# What a VapC toxin surface asks of a small binder

The target is the ribonuclease VapC from Planctomycetota.

Target sequence: MAESNLILIDTCIWLPFFNRPHSDEKRHLDRLLDENRAAITGEVLYEILVGFRRNEQADWVASALFGVALIEPTWDEWRAGARLVRELRARGHSIPLTDVLLSAVALERGCAVYTIDPHFDLIPRLLKFHPE

Starting binder, 69 residues: MSEEEIEADYDEVEYLLERLESGDGADFFDDDEFDFFFRDDGVDRREFISFFLRTLLELLSRPLRRLRA

The two are predicted to dock like this:
């Protein structure tokens, strides 16, 4: 499959997707979903599901997200993420480990990341999805 | 997951949305559901639940269309 065409969607995009009808994020993610270009990592799926208080609602959301590509990091991608954390720390940057891992997967696969979190601006060579 | 599970969830969410929009389902969700990750305090609760359920139906329909085509 053409994984390089996939856009890795950060958790912060899913919030307005579910709760803001007129957000740019809703409009752009809808387009990516229609094009079969949206993907999530397991950590993002986990964060989304934790956001629902009741198992029933979380299970609906899990069923709904089943059609979205789920990316599991490879052994080497886990290691690349750890190296990236150390690189960022050497530059004086403390970025959440989950954001660095998502970025490492994106870098290794040549995928862009869709996020509104400015932490990702600190990650060298990261491709970011710029909706237009 | 199976197509049957996705279909069952679609049907349940659709049913709840229909009841909510008809006025019968105003009490489907507790006051504290969705209270810290996916609820924007600036959005009316009924409006939020309606939008959330519609968004779920849109997501659920995508894999079903592909499986049924």
């Amino acid at each position: 499959m053409a994984e390089s065409n996939l856009i890795l969607i950060d958790t912060c995009i899913w919030l307005p997707f579910f709760n803001r009808p007129h957000s740019d994020e809703k409009r752009h993610l809808d387009r990516l979903l229609d094009e079969n270009r949206a993907a999530i990592t397991g950590e993002v799926l986990y964060e989304i599901l934790v956001g629902f208080r009741r198992n029933e609602q979380a299970d609906w959301v899990a069923s709904a997200l089943f059609g979205v590509a789920l990316i599991e990091p490879t052994w080497d991608e886990w290691r690349a993420g750890a190296r990236l954390v150390r690189e960022l720390r050497a530059r004086g940057h403390s970025i959440p480990l989950t954001d660095v891992l998502l970025s490492a997967v994106a870098l290794e696969r040549g995928c862009a990341v869709y996020t509104i979190d400015p932490h990702f601006d600190l990650i060298p060579r990261l491709l970011k999805f710029h909706p237009e | 997951m199976s197509e049957e599970e996705i279909e069952a969830d679609y049907d349940e969410v659709e049913y709840l949305l229909e009841r909510l929009e008809s006025g019968d389902g105003a009490d489907f969700f507790d006051d504290d559901e969705f209270d810290f990750f996916f609820r924007d305090d600036g959005v009316d609760r009924r409006e939020f639940i309606s939008f959330f359920l519609r968004t779920l139906l849109e997501l659920l329909s995508r894999p079903l269309r592909r499986l049924r085509a």

The structures below and the verdicts on binding are all computed predictions; nothing here has been measured in a laboratory.

## 1. Arg39 to Ala and Leu56 to Tyr

The starting binder serves as the first baseline. Its Arg39, on helix 3, has no steady contact with the target. Its Leu56, on helix 4, packs against the target's Trp60 and Val61. The first design shortens Arg39 to Ala and replaces Leu56 with Tyr.

This design scores far below the baseline, which stays in place. The prediction no longer settles on a reliable placement of the binder, so there are no new contacts to interpret. Tyrosine is bulkier than leucine and brings a polar hydroxyl to a greasy contact, which may be part of the problem, but the paired substitutions can't be separated.

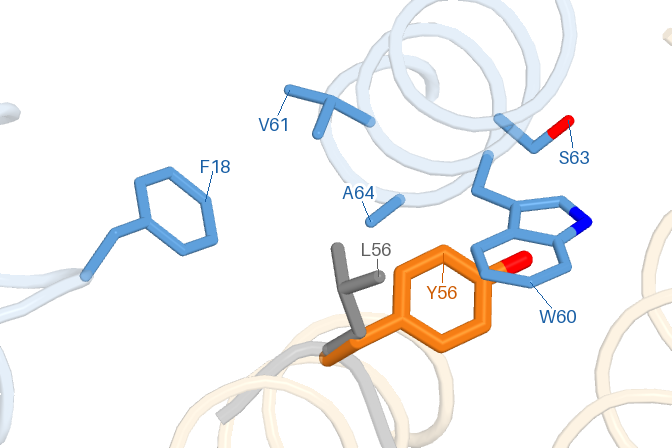
Leu56 to Tyr on the binder, with the old side chain in gray, the new one in orange and the target's Phe18, Trp60, Val61, Ser63 and Ala64 in blue. Here and below, any dashes link polar atoms that lie close in one sampled model; only those that persist from model to model count as bonds in the text.

## 2. Phe37 to Leu and Leu56 to Phe

Leu56 changes again, this time to Phe, which is larger but has no hydroxyl. Alongside it, Phe37 on helix 3, which packs on the target's Gly51, becomes Leu.

Again the score falls far below the baseline, and the starting binder is kept. No dependable arrangement of the two chains emerges, so the contacts can't say why. Size is one plausible factor at position 56, since Phe is bulkier than Leu, though the change at Phe37 could also contribute.

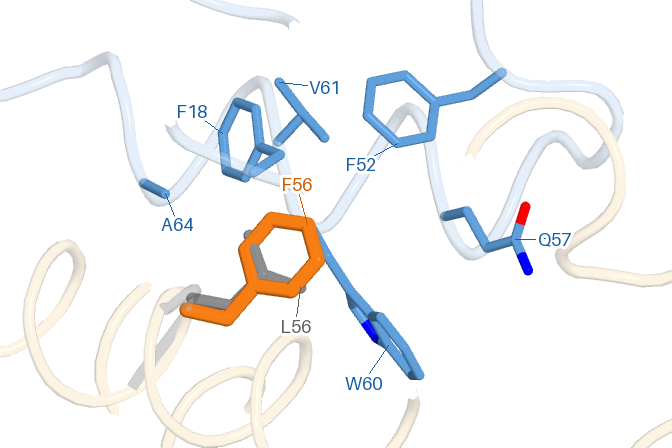
Leu56 to Phe on the binder, near the target's Phe18, Phe52, Gln57, Trp60, Val61 and Ala64.

## 3. Asp9 to Asn and Asp41 to Ser

On helix 1, the binder's Asp9 packs on the target's Trp60 and Ser63 and hydrogen-bonds to Ser63. Asp41 sits in a loop without a steady partner. Here Asp9 becomes Asn and Asp41 becomes Ser, removing two negative charges.

The design scores above the baseline and replaces it, so both substitutions carry forward. Asn9 keeps the earlier contacts and adds a hydrogen bond to the backbone of the target's Asp59, while Ser41 now packs on the target's Asn19. Taking a negative charge away from the neighborhood of acidic Asp59 may help, but the pair was tested together.

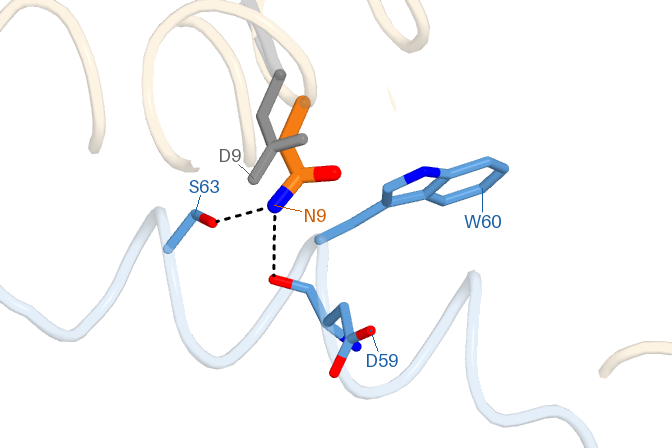
Asp9 to Asn on the binder, beside the target's Asp59, Trp60 and Ser63.

## 4. Phe36 to Leu and Phe52 to Tyr

The binder's Phe52, on helix 4, packs against Phe18, Phe52 and Val61 of the target. Phe36, on helix 3, makes only a marginal contact with the target's Gly51. This design turns Phe36 into Leu and Phe52 into Tyr.

It scores below the baseline, so neither substitution is kept. Leu36 is as marginal as Phe36 was. Tyr52 still packs on the target's Phe18 and Phe52 but no longer on Val61, and the binder's Leu53 and Leu56 each lose a contact too. A likely factor is the polar hydroxyl that tyrosine adds to a mostly hydrophobic patch.

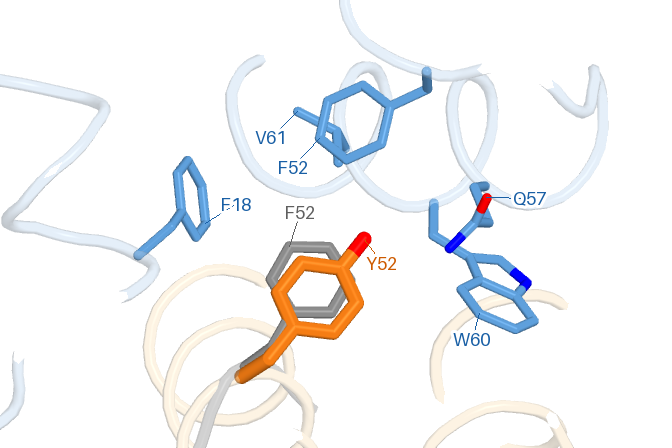
Phe52 to Tyr on the binder, facing the target's Phe18, Phe52, Gln57, Trp60 and Val61.

## 5. Phe48 to Ile and Phe52 to Leu

Phe52 is tested again, now as Leu, which is greasy but has no aromatic ring. Phe48, also on helix 4 and packed on the target's Asn19, becomes Ile.

The outcome is a score below the baseline, which remains unchanged. Ile48 holds on to Asn19, whereas Leu52 keeps only Phe18 of the three target residues that Phe52 touched. Leucine's smaller, non-aromatic side chain probably covers less of this patch, although the change at position 48 may also matter.

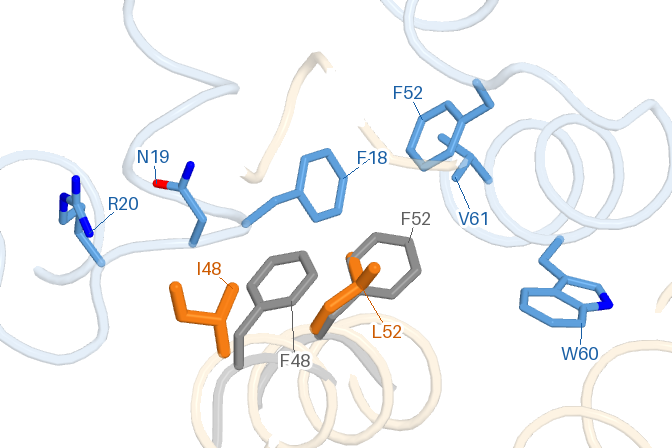
Phe48 to Ile and Phe52 to Leu on the binder, with the target's Phe18, Asn19, Arg20, Phe52, Trp60 and Val61.

## 6. Glu33 to Met and Leu56 to Phe

In the baseline, the binder's loop residue Glu33 packs on the target's Arg54, forms a salt bridge with it and hydrogen-bonds to Gln57. Leu56 packs on the target's Phe18, Trp60 and Val61. The new design puts Met at 33 and Phe at 56.

Its score lands below the baseline, and both positions revert. Met33 packs on the target's Gln57 and Trp60 but leaves Arg54, while Phe56 reaches Trp60, Val61 and Ala64 and gives up Phe18. Methionine's side chain can't replace the hydrogen bond to Gln57, a plausible cost, but the pairing leaves each residue's share unknown.

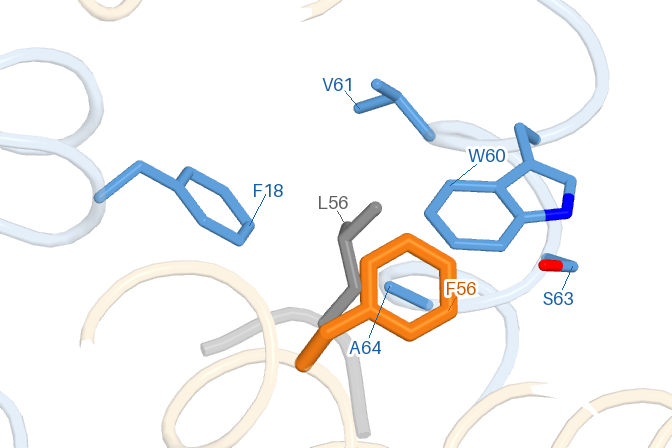
Leu56 to Phe on the binder, against the target's Phe18, Trp60, Val61, Ser63 and Ala64.

## 7. Phe34 to Leu and Phe37 to Trp

The binder's Phe34 packs on the target's Gln57 from a loop. Phe37 packs on Leu15, Gly51 and Phe52, and its backbone hydrogen-bonds to Asn19. Phe34 now becomes Leu, and Phe37 becomes Trp.

The score is about level with the baseline, so the baseline stands. Leu34 has no steady contact. Trp37 keeps all that Phe37 had and extends to the target's Thr11, Trp14 and Ile48, with a side-chain hydrogen bond to the backbone of Ile48. The wider reach of the larger aromatic ring may be offset by contacts lost elsewhere, including those of Leu53 with Trp60 and Leu56 with Phe18.

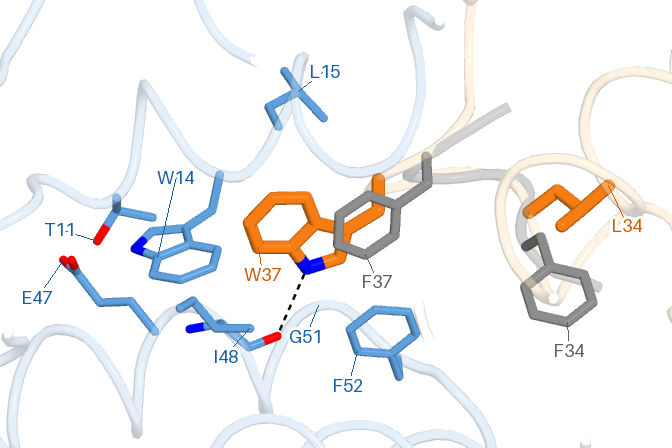
Phe34 to Leu and Phe37 to Trp on the binder, near the target's Thr11, Trp14, Leu15, Glu47, Ile48, Gly51 and Phe52.

## 8. Ser41 to Gln and Thr55 to Gln

Ser41, gained earlier, packs on the target's Asn19. Thr55, on helix 4, packs on the target's Phe17 and Phe18. Both become Gln, a longer polar residue.

This combination scores below the baseline and is dropped. Gln41 has only a slight contact with Asn19. Gln55 still packs on both phenylalanines and adds a hydrogen bond to the backbone of Phe17, yet the nearby salt bridge between the binder's Glu58 and the target's Lys26 disappears. That lost charge pairing may outweigh the new hydrogen bond.

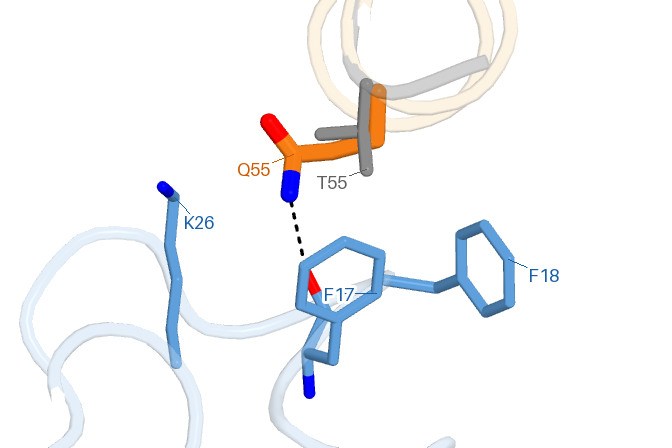
Thr55 to Gln on the binder, with the target's Phe17, Phe18 and Lys26.

## 9. Glu12 to Arg and Phe37 to Leu

The binder's Glu12, on helix 1, packs on and hydrogen-bonds to the target's Trp60. In the starting binder it also lies close to the target's Glu56, a like charge. This design reverses that charge with Arg and again tries Leu in place of Phe37.

It scores above the baseline and becomes the new one, with both substitutions retained. Arg12 still packs on Trp60 and now forms a salt bridge with Glu56. Leu37 packs on the target's Leu15, Asn19 and Phe52, and its backbone hydrogen bond to Asn19 survives. Exchanging like charges for opposite ones is the most natural explanation, though Leu37 could contribute.

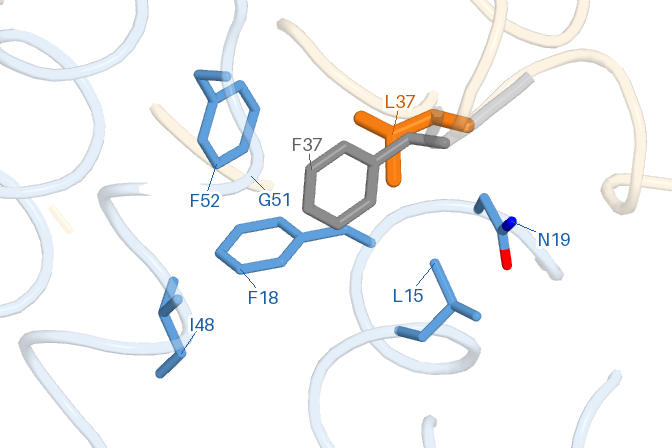
Phe37 to Leu on the binder, beside the target's Leu15, Phe18, Asn19, Ile48, Gly51 and Phe52.

## 10. Ile6 to Phe and Thr55 to Phe

Ile6, on the binder's helix 1, packs on the target's Phe66. Thr55 lies against the target's Phe17 and Phe18. Both are replaced with Phe, adding bulk at two separate points.

The score drops far below the baseline, and neither change survives. The binder's predicted placement becomes unreliable, leaving no contacts to compare. Extra bulk could be hard to fit at either site, but nothing here shows which substitution matters more.

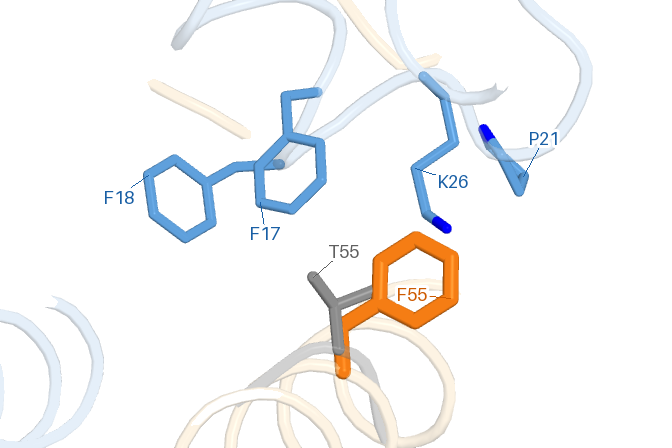
Thr55 to Phe on the binder, with the target's Phe17, Phe18, Pro21 and Lys26.

## 11. Asp40 to Asn and Leu59 to Met

The backbone of the binder's Asp40 hydrogen-bonds to the target's Arg20. Leu59, on helix 4, packs on Phe17, Phe18, Leu33 and Ala64 of the target. The design replaces Asp40 with Asn and Leu59 with Met.

There is little to separate its score from the baseline, which is retained. Asn40 preserves the backbone hydrogen bond. Met59 leaves Leu33 but still packs on Phe17, Phe18 and Ala64, adding Trp14 and Leu65. Methionine is also hydrophobic, which probably explains why it is tolerated here.

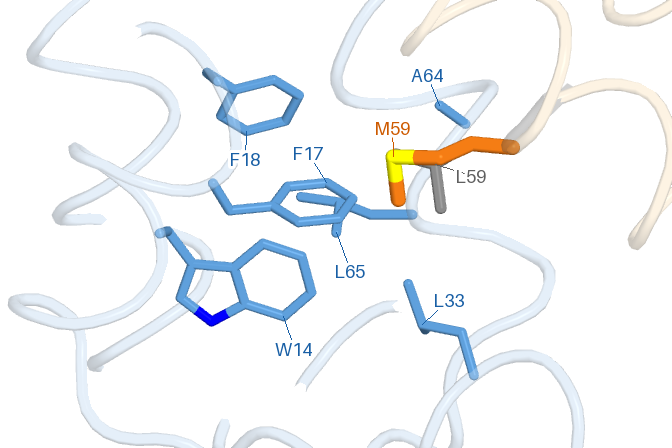
Leu59 to Met on the binder, near the target's Trp14, Phe17, Phe18, Leu33, Ala64 and Leu65.

## 12. Glu33 to Tyr and Arg66 to His

Glu33 still pairs with the target's Arg54 and hydrogen-bonds to Gln57. At the far end of helix 4, the binder's Arg66 packs on the target's Gly67 and hydrogen-bonds to its backbone. Tyr replaces Glu33, and His replaces Arg66.

The result is roughly equal to the baseline, so no change is adopted. Tyr33 packs on the target's Arg54, Gln57 and Trp60, hydrogen-bonds to Glu56, and uses its backbone to hydrogen-bond to Gln57. His66 has no steady contact. Tyrosine's aromatic and polar contacts may make up for the lost salt bridge.

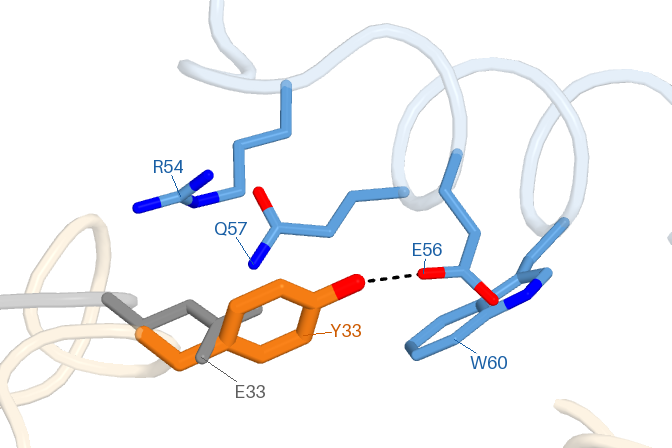
Glu33 to Tyr on the binder, with the target's Arg54, Glu56, Gln57 and Trp60.

## 13. Leu56 to Ala and Arg66 to Lys

Having been enlarged before, Leu56 is now cut down to Ala, removing most of the side chain that packs on the target's Trp60 and Val61. Arg66 becomes Lys, which keeps the positive charge.

The design scores below the baseline, and Leu56 and Arg66 both return. Ala56 has just a slight contact with the target's Ala64, and Lys66 has no steady partner. Alanine is probably too small to fill the space beside Trp60 and Val61, though the loss at position 66 may add to the effect.

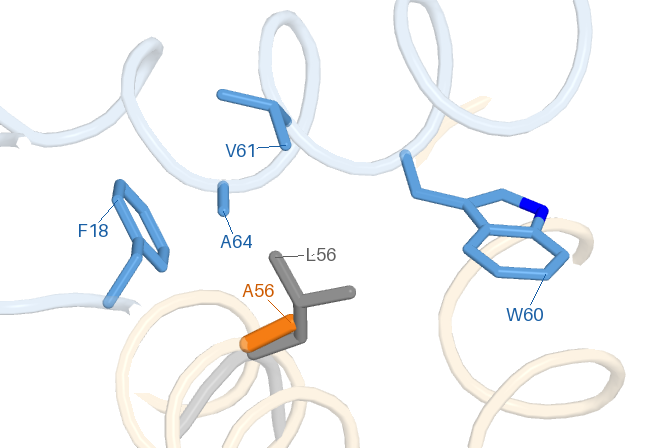
Leu56 to Ala on the binder, facing the target's Phe18, Trp60, Val61 and Ala64.

## 14. Met1 to Glu and Leu59 to Arg

The binder's Met1 packs on the target's Ala62, Ser63 and Phe66, while Leu59 occupies its hydrophobic site near Phe17 and Phe18. This design places a charge at each position: Glu at 1 and Arg at 59.

It ranks below the baseline, so both residues are restored. Glu1 has no steady contact. Arg59 gains a salt bridge with the target's Asp34 and still packs on Phe17, Leu33 and Ala64, but loses Phe18. Charged side chains are a poor match for greasy surroundings, and the new salt bridge apparently doesn't compensate.

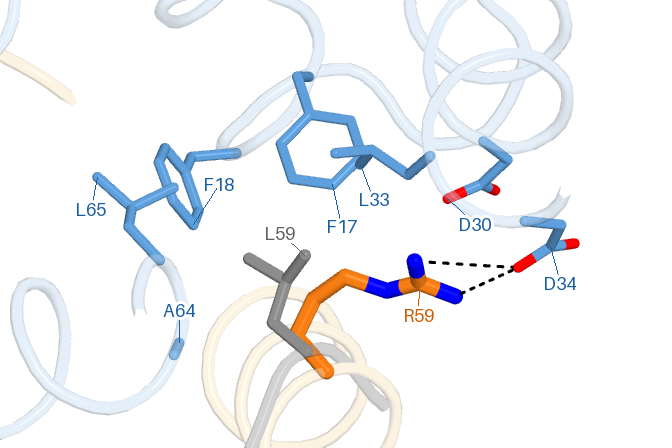
Leu59 to Arg on the binder, near the target's Phe17, Phe18, Asp30, Leu33, Asp34, Ala64 and Leu65.

## 15. Glu33 to Asp and Leu53 to Val

Glu33 is shortened to Asp, keeping its charge. Leu53, which packs on the target's Trp60 from helix 4, is trimmed to Val.

The score barely moves from the baseline, which is left as it was. Asp33 maintains the salt bridge with the target's Arg54 and the hydrogen bond to Gln57, but no longer packs on Arg54. Val53 has no steady contact. Keeping the acidic group at position 33 may explain why so little changes.

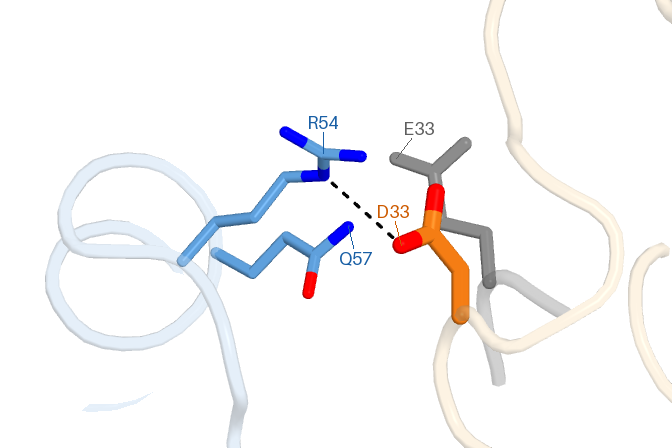
Glu33 to Asp on the binder, beside the target's Arg54 and Gln57.

## 16. Glu33 to Ser and Pro63 to Ala

Now Glu33 gives way to Ser, which is small and polar but uncharged. Pro63, on helix 4 and packed on the target's Gly67, becomes Ala.

This design scores above the baseline and takes its place, carrying Ser33 and Ala63 forward. Ser33 still packs on the target's Arg54 and hydrogen-bonds to Gln57. The binder's Asp31 takes over from Asp30 as a salt-bridge partner for Arg54, and Leu67 now packs on Phe66. Ala63 touches the target only lightly. The contacts don't fully explain the gain; one possibility is that alanine suits a helix better than proline does.

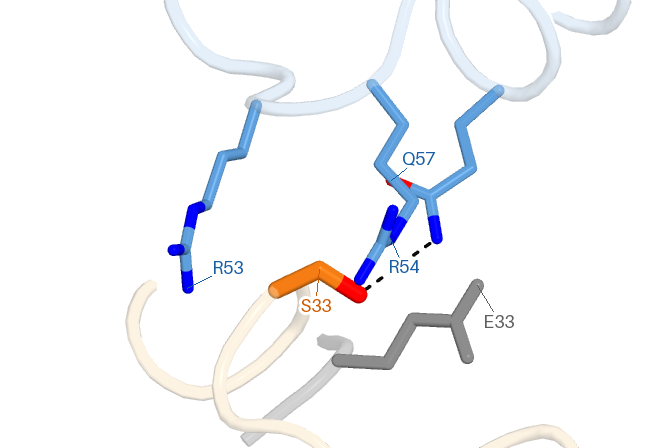
Glu33 to Ser on the binder, with the target's Arg53, Arg54 and Gln57.

## 17. Asp32 to Asn and Phe51 to Val

The binder's Asp32 forms a salt bridge with the target's Arg53. Phe51, on helix 4, packs across Phe18, Asn19, Arg20, Pro21 and Lys26. The design neutralizes Asp32 with Asn and shrinks Phe51 to Val.

Its score is below the baseline, so neither substitution is adopted. Asn32 has no steady contact, and Val51 reaches only the target's Asn19 and Pro21. Losing both a charge pair and a broad aromatic contact fits the decline, but their separate effects are unknown.

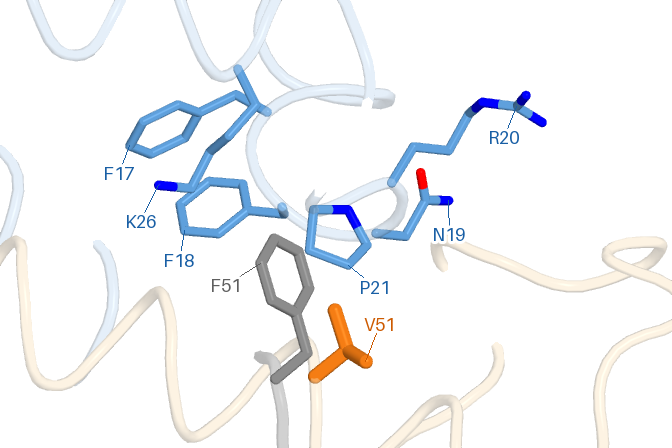
Phe51 to Val on the binder, near the target's Phe17, Phe18, Asn19, Arg20, Pro21 and Lys26.

## The best design and what this target wants

The best design is the one carrying Asn9, Arg12, Ser33, Leu37, Ser41 and Ala63. It scores far above the starting binder, and its predicted interface is confident.

Final binder sequence: MSEEEIEANYDRVEYLLERLESGDGADFFDDDSFDFLFRDSGVDRREFISFFLRTLLELLSRALRRLRA

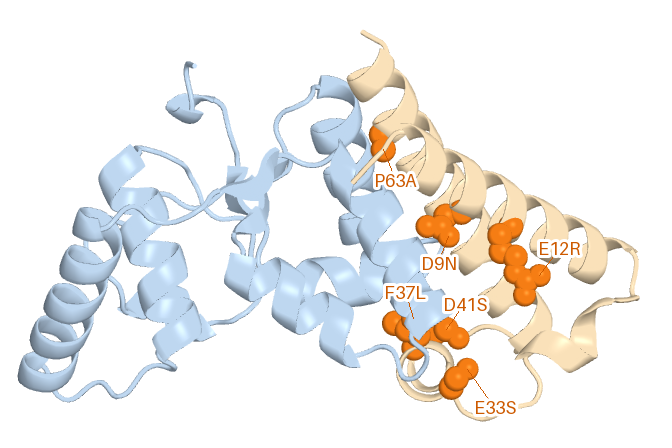
The whole final complex, with the target in pale blue, the binder in pale orange and the side chains that differ from the start as orange spheres.

The predictions favor a hydrophobic helix 4 with well-matched sizes. Leu56 fits beside the target's Trp60 and Val61: Tyr, Phe and Ala all score lower there, always alongside another change. Leu59 suits the pocket around Phe17 and Phe18; Met is tolerated, while the design with Arg falls. Phe51 and Phe52 are best left as broad, nonpolar aromatics, since every design that alters them loses ground. Thr55 should probably stay small, as the designs with Gln and Phe both do worse.

Around this core, charges should complement the target. Arg12 faces Glu56, Asp31 and Asp32 face Arg54 and Arg53, Glu58 pairs with Lys26, and Arg62 pairs with Asp34. Near the target's Asp59, neutral Asn9 looks preferable to Asp.

Some positions are more forgiving. At 33, Ser appears in the best design and Asp and Tyr hold level, so a negative charge isn't essential; a hydrogen bond to Gln57 is common to all three and absent with Met. At 37, both Leu and Trp can work, although the first design with Leu37 fails alongside Phe56.

What to avoid, then, is extra bulk at 55 or 56, charge in the greasy contacts of helix 4, and like charges facing each other. Because substitutions were made in pairs, these are leanings rather than proven rules for single residues.